Researcher: The target is a DUF5675 family protein from Helicobacter pylori, possibly just one domain of it, and the binder is a nanobody.

Target sequence: MSKLMILKINRIKQNSKFTSGRFELLDNGQVIQNGATLELGLGECIANGEYSIKWYFSPKNKLFVPLLYSDTLDQNRYIEIHVGNTTKDTQGCILIGKYPTGNGDSIGESRLALYELQFNTKFHEFKVIIS

Starting nanobody: QVQLVESGGGSVQAGGSLRLSCAASGKTSNIDVMGWFRQAPGKEREGVAALTWSGTPFYYADSVKGRFTVSLDNAKNTVYLQMNSLKPEDTALYYCAAIDYSRYGRSDPRDLWYWGQGTQVTVSA

The two are predicted to dock like this:
Amino acid sequence: MSKLMILKINRIKQNSKFTSGRFELLDNGQVIQNGATLELGLGECIANGEYSIKWYFSPKNKLFVPLLYSDTLDQNRYIEIHVGNTTKDTQGCILIGKYPTGNGDSIGESRLALYELQFNTKFHEFKVIIS
Amino acid sequence: QVQLVESGGGSVQAGGSLRLSCAASGKTSNIDVMGWFRQAPGKEREGVAALTWSGTPFYYADSVKGRFTVSLDNAKNTVYLQMNSLKPEDTALYYCAAIDYSRYGRSDPRDLWYWGQGTQVTVSA
């Protein structure tokens, strides 16, 4: 059994329009996946900190996606890590992709990044650390 | 339902090559992604390489980048893992795996997986 997987998200650029970052998926301390994230801008992001996830079937995306929760984030907020390329694809969720595009306000290969996440985690639950 | 059968494993000296095959049968039109995992003695099963059922690779473990290539033969419903420049640390039982979203009606997404029986790869120094 995997002892611990952690998805670390490092927010790199944040303004009124978007928050862009990088992520690494760690399995027992080893980076086994990396890529880019995109969120809404200042005042519209969930707080930095540690979150748990459960896998949730998103009817909109027609995919299983990580649904974040913590003592300070209720799962009924439906804050997901899901597919999308620009901030027009989210109302508060974290978009995942393989690399940033544009001037950092978009990301590429979002569906493939999610597939990779599913493949690497084998749909086991994991922790998310946002900083 | 989908059945996966691996072949092509064996023993090879370091620096050698092997090509693993995974033949998929059954309702293969329901497959979304396929790939390869491996498990060495005393270790957890780890991802090696993966592609979409349309043939687009999307993952290679860092330890195999530049040495292993995953590919799909649509006509044969067969996924290949070409393993070049093999090293002793590549020794493991290699599993073919597939994800099938048509199994959605199950409550646990871990039930979306199909697994093969595994094929042994042994690389001697």

Where does the nanobody sit?

Modeller: On the target helix carrying Tyr115 and Phe119, the loop around Phe123, and strands bearing Trp55, Phe57 and Phe64. Numbering is sequential along each chain, not an antibody scheme. All structures and binding outcomes here are computed predictions, not measurements.

Researcher: Each trial is compared with the reference, the best design so far. Does Gly35Val in CDR1 retain, exceed or fall short of the starting design's binding?

Modeller: It is predicted to fall far short. Gly35 only grazes target Phe119, and with valine no reliable pose emerges. There may be no room for a branched side chain.

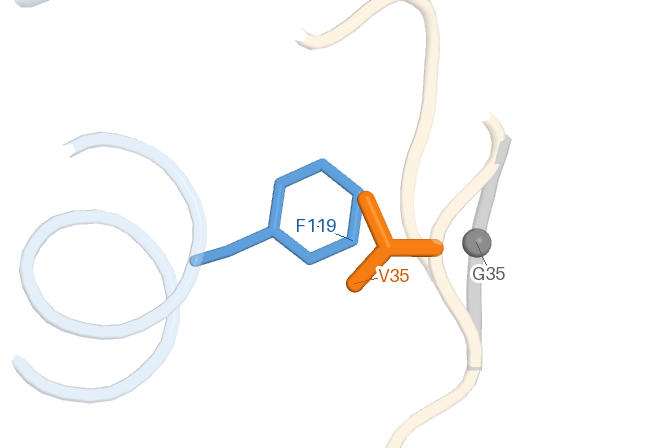
Gly35Val overlaid on the earlier pose near target Phe119, with the old residue gray, the new one orange and the target blue. These views use one predicted model apiece and draw its polar contacts as dashes; the discussion ignores those that don't recur across predictions.

Researcher: Before I order Tyr101Trp in CDR3, does it hurt binding?

Modeller: Yes, predicted binding suffers. Tyr101 packs against target Leu63 and Phe64 and hydrogen-bonds to Gln118. Tryptophan trades these for target Phe57, and new contacts between binder Asp32 and target Tyr115 apparently cannot compensate.

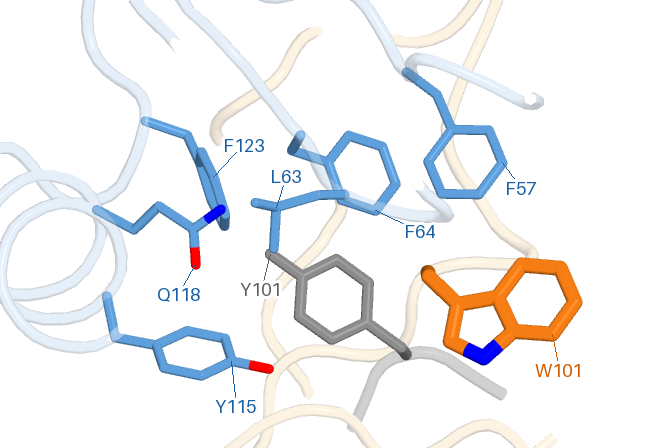
Tyr101Trp with target Phe57, Leu63, Phe64 and Gln118.

Researcher: Would Tyr101Phe with Pro109Asp, both in CDR3, loosen the grip?

Modeller: Yes, the predicted grip loosens sharply, with no dependable pose. Phenylalanine lacks the hydroxyl for bonding to target Gln118, while aspartate puts charge where proline meets target Trp55, Phe64 and Phe123. Either could be responsible.

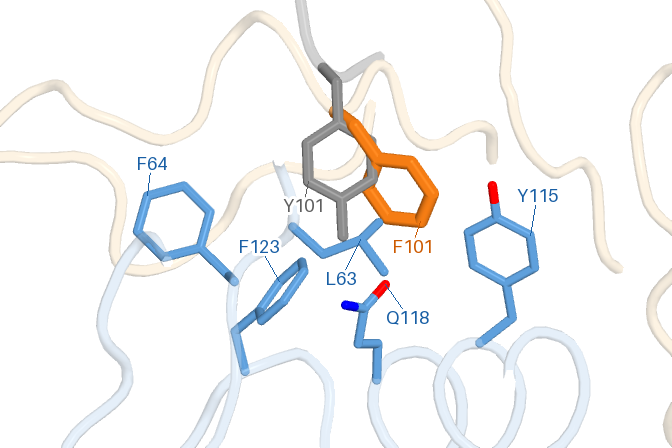
Tyr101Phe overlaid on the earlier pose, with target Leu63, Phe64 and Gln118.

Researcher: Is Leu112Tyr in CDR3 predicted to be the better binder?

Modeller: No, predicted far worse. Binder Leu112 rests against target Phe64 and Phe123, and the variant has no convincing pose. Tyrosine may be too long or polar for that spot.

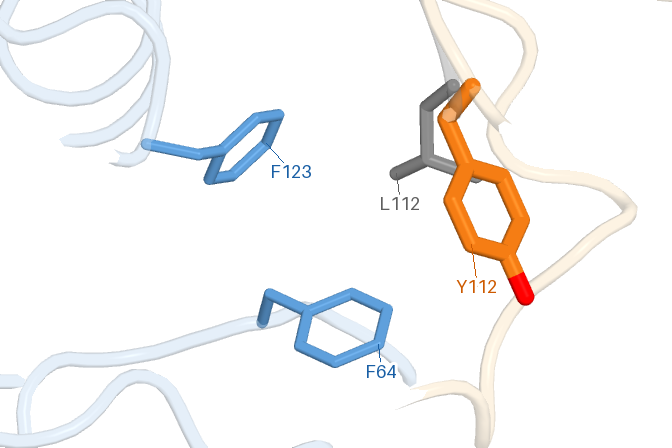
Leu112Tyr overlaid on the earlier pose, with target Phe64 and Phe123.

Researcher: How does Val33Ile in CDR1 with Ala50Tyr in CDR2 compare with the reference?

Modeller: It exceeds it in predicted binding and becomes the reference. Ile33 keeps valine's contact with target Tyr115 and adds Phe119. Tyr50 keeps alanine's contact with Phe119 and also packs against and hydrogen-bonds to target Asn120. Some contacts elsewhere go, including binder Tyr59's with Phe119. Fuller coverage of the helix probably helps, but this trial cannot divide the credit.

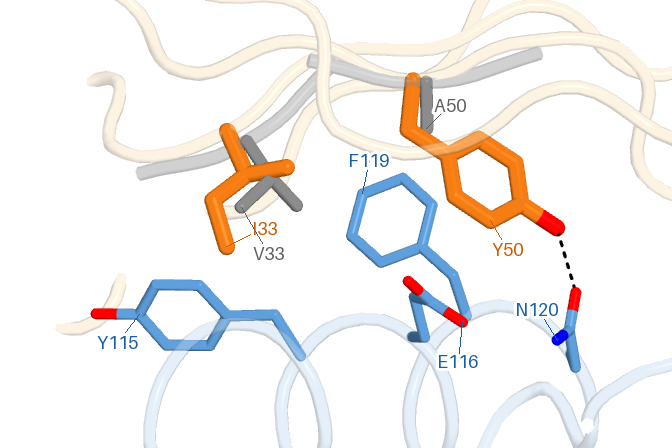
Ala50Tyr and Val33Ile with target Tyr115, Glu116, Phe119 and Asn120.

Researcher: Would ordering Phe58Gly in CDR2 cost me binding?

Modeller: Yes, the predicted cost is large. Phe58 covers target Leu112, Tyr115 and Glu116, and its backbone hydrogen-bonds to Lys98. Glycine gives no reliable pose, plausibly because it removes the ring and slackens the backbone.

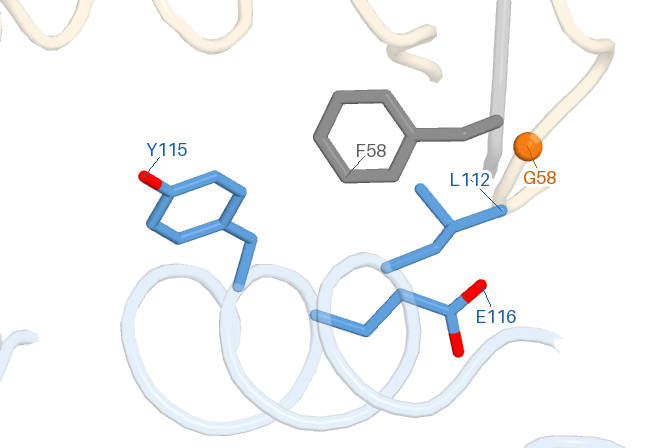
Phe58Gly with target Leu112, Tyr115 and Glu116.

Researcher: Would Ser107Gly in CDR3 lose grip?

Modeller: No, the predicted grip tightens, and this becomes the reference. Serine has no consistent target contact and glycine only brushes target Phe64, but binder Tyr104 now packs against that ring. Glycine may let the loop settle more comfortably.

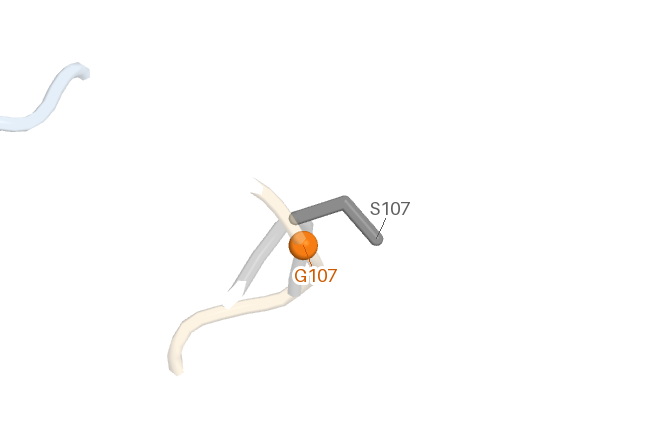
Ser107Gly, with no target residue close enough to draw.

Researcher: Is Phe58Trp with Leu112Ala predicted to bind better?

Modeller: No, predicted far worse, without a trustworthy pose. Tryptophan may crowd the target helix that Phe58 covers, while alanine may leave a gap beside target Phe64 and Phe123. Their effects cannot be separated.

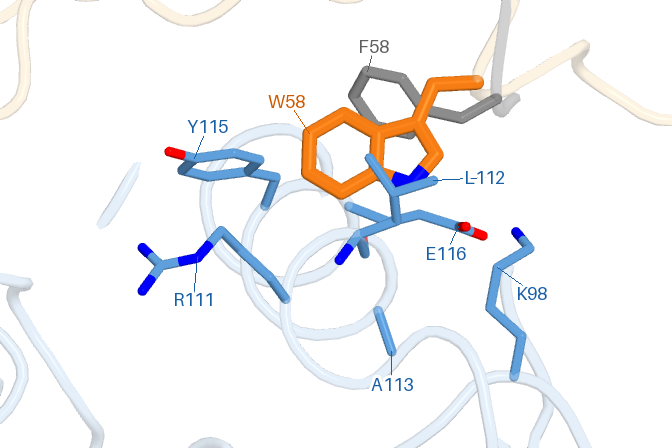
Phe58Trp overlaid on the earlier pose, with target Lys98, Leu112, Tyr115 and Glu116.

Researcher: Does Asp32Ala in CDR1 retain the reference's binding?

Modeller: It is predicted to fall far short. Both side chains just skim target Tyr115, and binder Arg110 loses its contact with target His124. These small changes do not explain so large a drop.

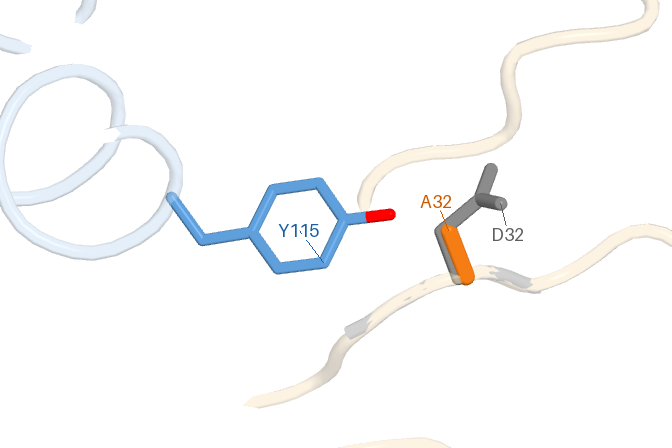
Asp32Ala beside target Tyr115.

Researcher: Before Tyr101Pro with Tyr104Asn in CDR3 goes on the order sheet, does the pair hurt?

Modeller: Yes, predicted binding suffers badly. In the reference, Tyr101 packs against target Leu63 and hydrogen-bonds to Gln118 and the Phe64 backbone. Proline merely grazes target Lys62 and Leu63. Asn104 makes no lasting contact, whereas tyrosine lies against target Phe57 and Phe64. Either loss could matter.

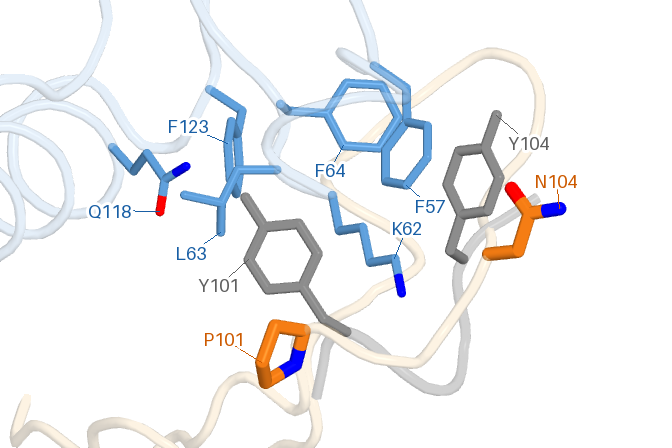
Tyr101Pro and Tyr104Asn with target Phe57, Lys62, Leu63, Phe64 and Gln118.

Researcher: Would Tyr101Pro alone loosen the grip?

Modeller: Yes, the predicted grip is far looser. Proline loses both hydrogen bonds and only brushes target Lys62 and Arg111, while binder Tyr50 stops packing against target Asn120. This edit alone suffices for a large loss. With tryptophan also worse, the position seems to need tyrosine's shape and hydroxyl.

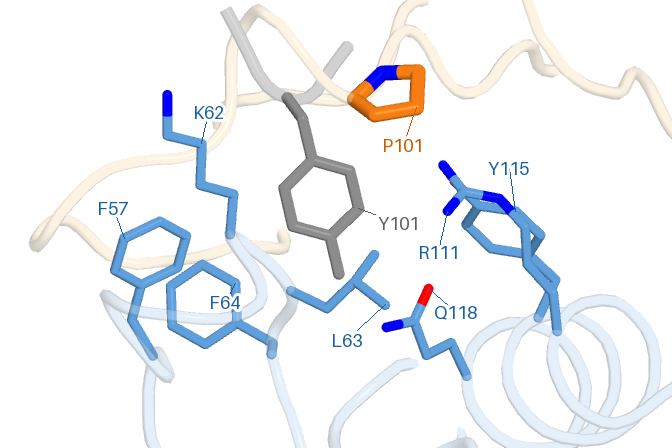
Tyr101Pro with target Lys62, Leu63, Phe64, Arg111 and Gln118.

Researcher: Is Trp113Leu in CDR3 predicted to be the better binder?

Modeller: Yes, predicted better, and it becomes the reference. Leucine keeps tryptophan's contacts with target Phe119, Lys122 and Phe123. Binder Ala97 now packs against Phe119, and binder Asp32 against target Tyr115. The smaller hydrophobic side chain may allow closer seating.

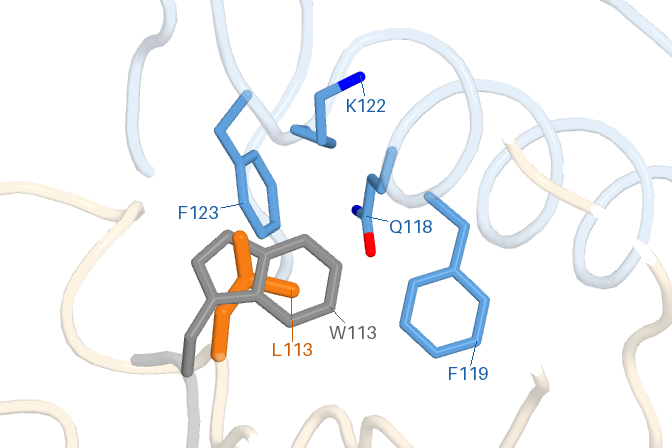
Trp113Leu with target Phe119, Lys122 and Phe123.

Researcher: Where does Tyr50Ile stand against the reference?

Modeller: It falls short in predicted binding. Isoleucine still meets target Glu116 and Phe119 but loses the packing and hydrogen bond with Asn120. Like the original alanine, it has no polar tip, so reaching Asn120 probably matters.

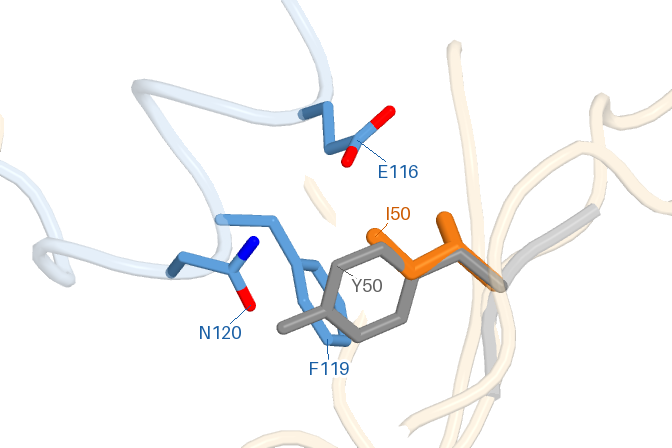
Tyr50Ile with target Glu116, Phe119 and Asn120.

Researcher: If I order the reversion Ile33Val, does binding suffer?

Modeller: No, it is predicted to be essentially neutral, and the reference keeps Ile33. Valine now reaches both target Tyr115 and Phe119, as isoleucine does, though binder Glu44 stops packing against target Met1. This suggests Tyr50 supplied most of the earlier pair's gain.

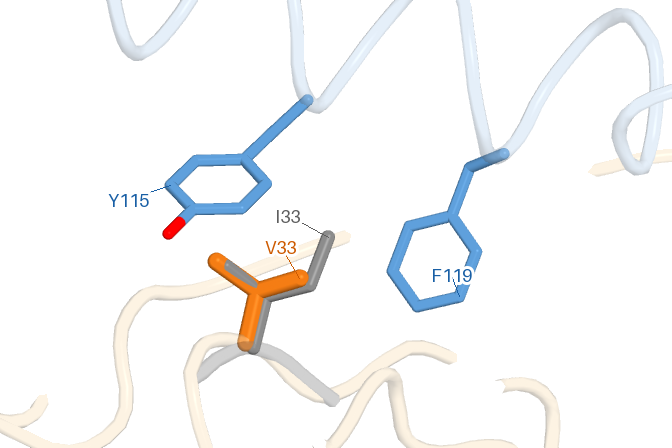
Ile33Val with target Tyr115 and Phe119.

Researcher: Would Ile33Leu with Phe58Leu lose grip?

Modeller: Yes, the predicted grip loosens. Leu33 keeps target Tyr115 and Phe119 and adds Glu116. Leu58 keeps target Leu112 and Glu116 but loses Tyr115 and the backbone bond to Lys98. Binder Arg45 and Tyr59 also lose hydrogen bonds, although Tyr50 gains one. The missing ring is a plausible cause, but neither edit is isolated.

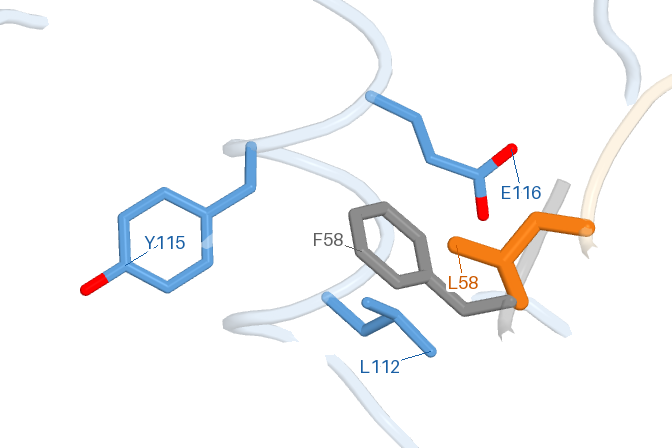
Phe58Leu with target Leu112, Tyr115 and Glu116.

Researcher: Which design is best overall?

Modeller: The one carrying Val33Ile, Ala50Tyr, Ser107Gly and Trp113Leu. It is predicted to bind far better than the start, with a confidently modelled interface.

Final nanobody: QVQLVESGGGSVQAGGSLRLSCAASGKTSNIDIMGWFRQAPGKEREGVAYLTWSGTPFYYADSVKGRFTVSLDNAKNTVYLQMNSLKPEDTALYYCAAIDYSRYGRGDPRDLLYWGQGTQVTVSA

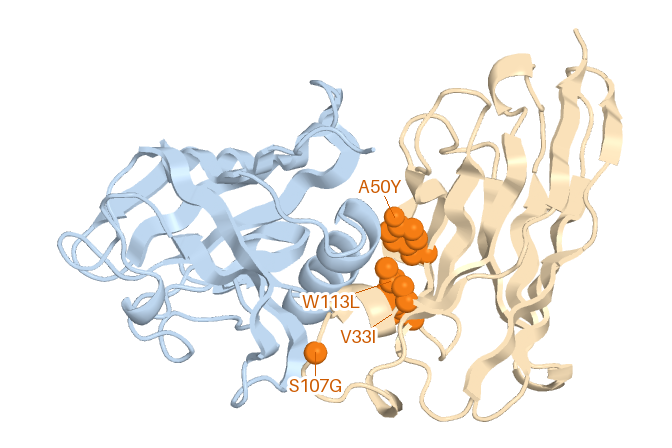
The final complex, with the target pale blue, the binder pale orange and side chains that differ from the start as orange spheres.

Researcher: What does this target want from a binder?

Modeller: The predictions favor close-fitting hydrophobic side chains on its aromatic rings, with tyrosines reaching nearby polar groups. Along the target helix, that means binder Tyr50 bonding to Asn120, Phe58 over Tyr115, and valine or isoleucine at 33. In CDR3, they favor Tyr101 bonding to target Gln118, Leu112 against target Phe64 and Phe123, leucine over tryptophan at 113, and glycine at 107. Binder Pro109 and Tyr104 also meet target rings, but their importance is less certain because they change only in paired edits.

On the binder, the predictions argue against valine at 35, tyrosine at 112, glycine at 58, isoleucine at 50, and tryptophan or proline at 101. They also favor keeping Asp32, however light its contact can look.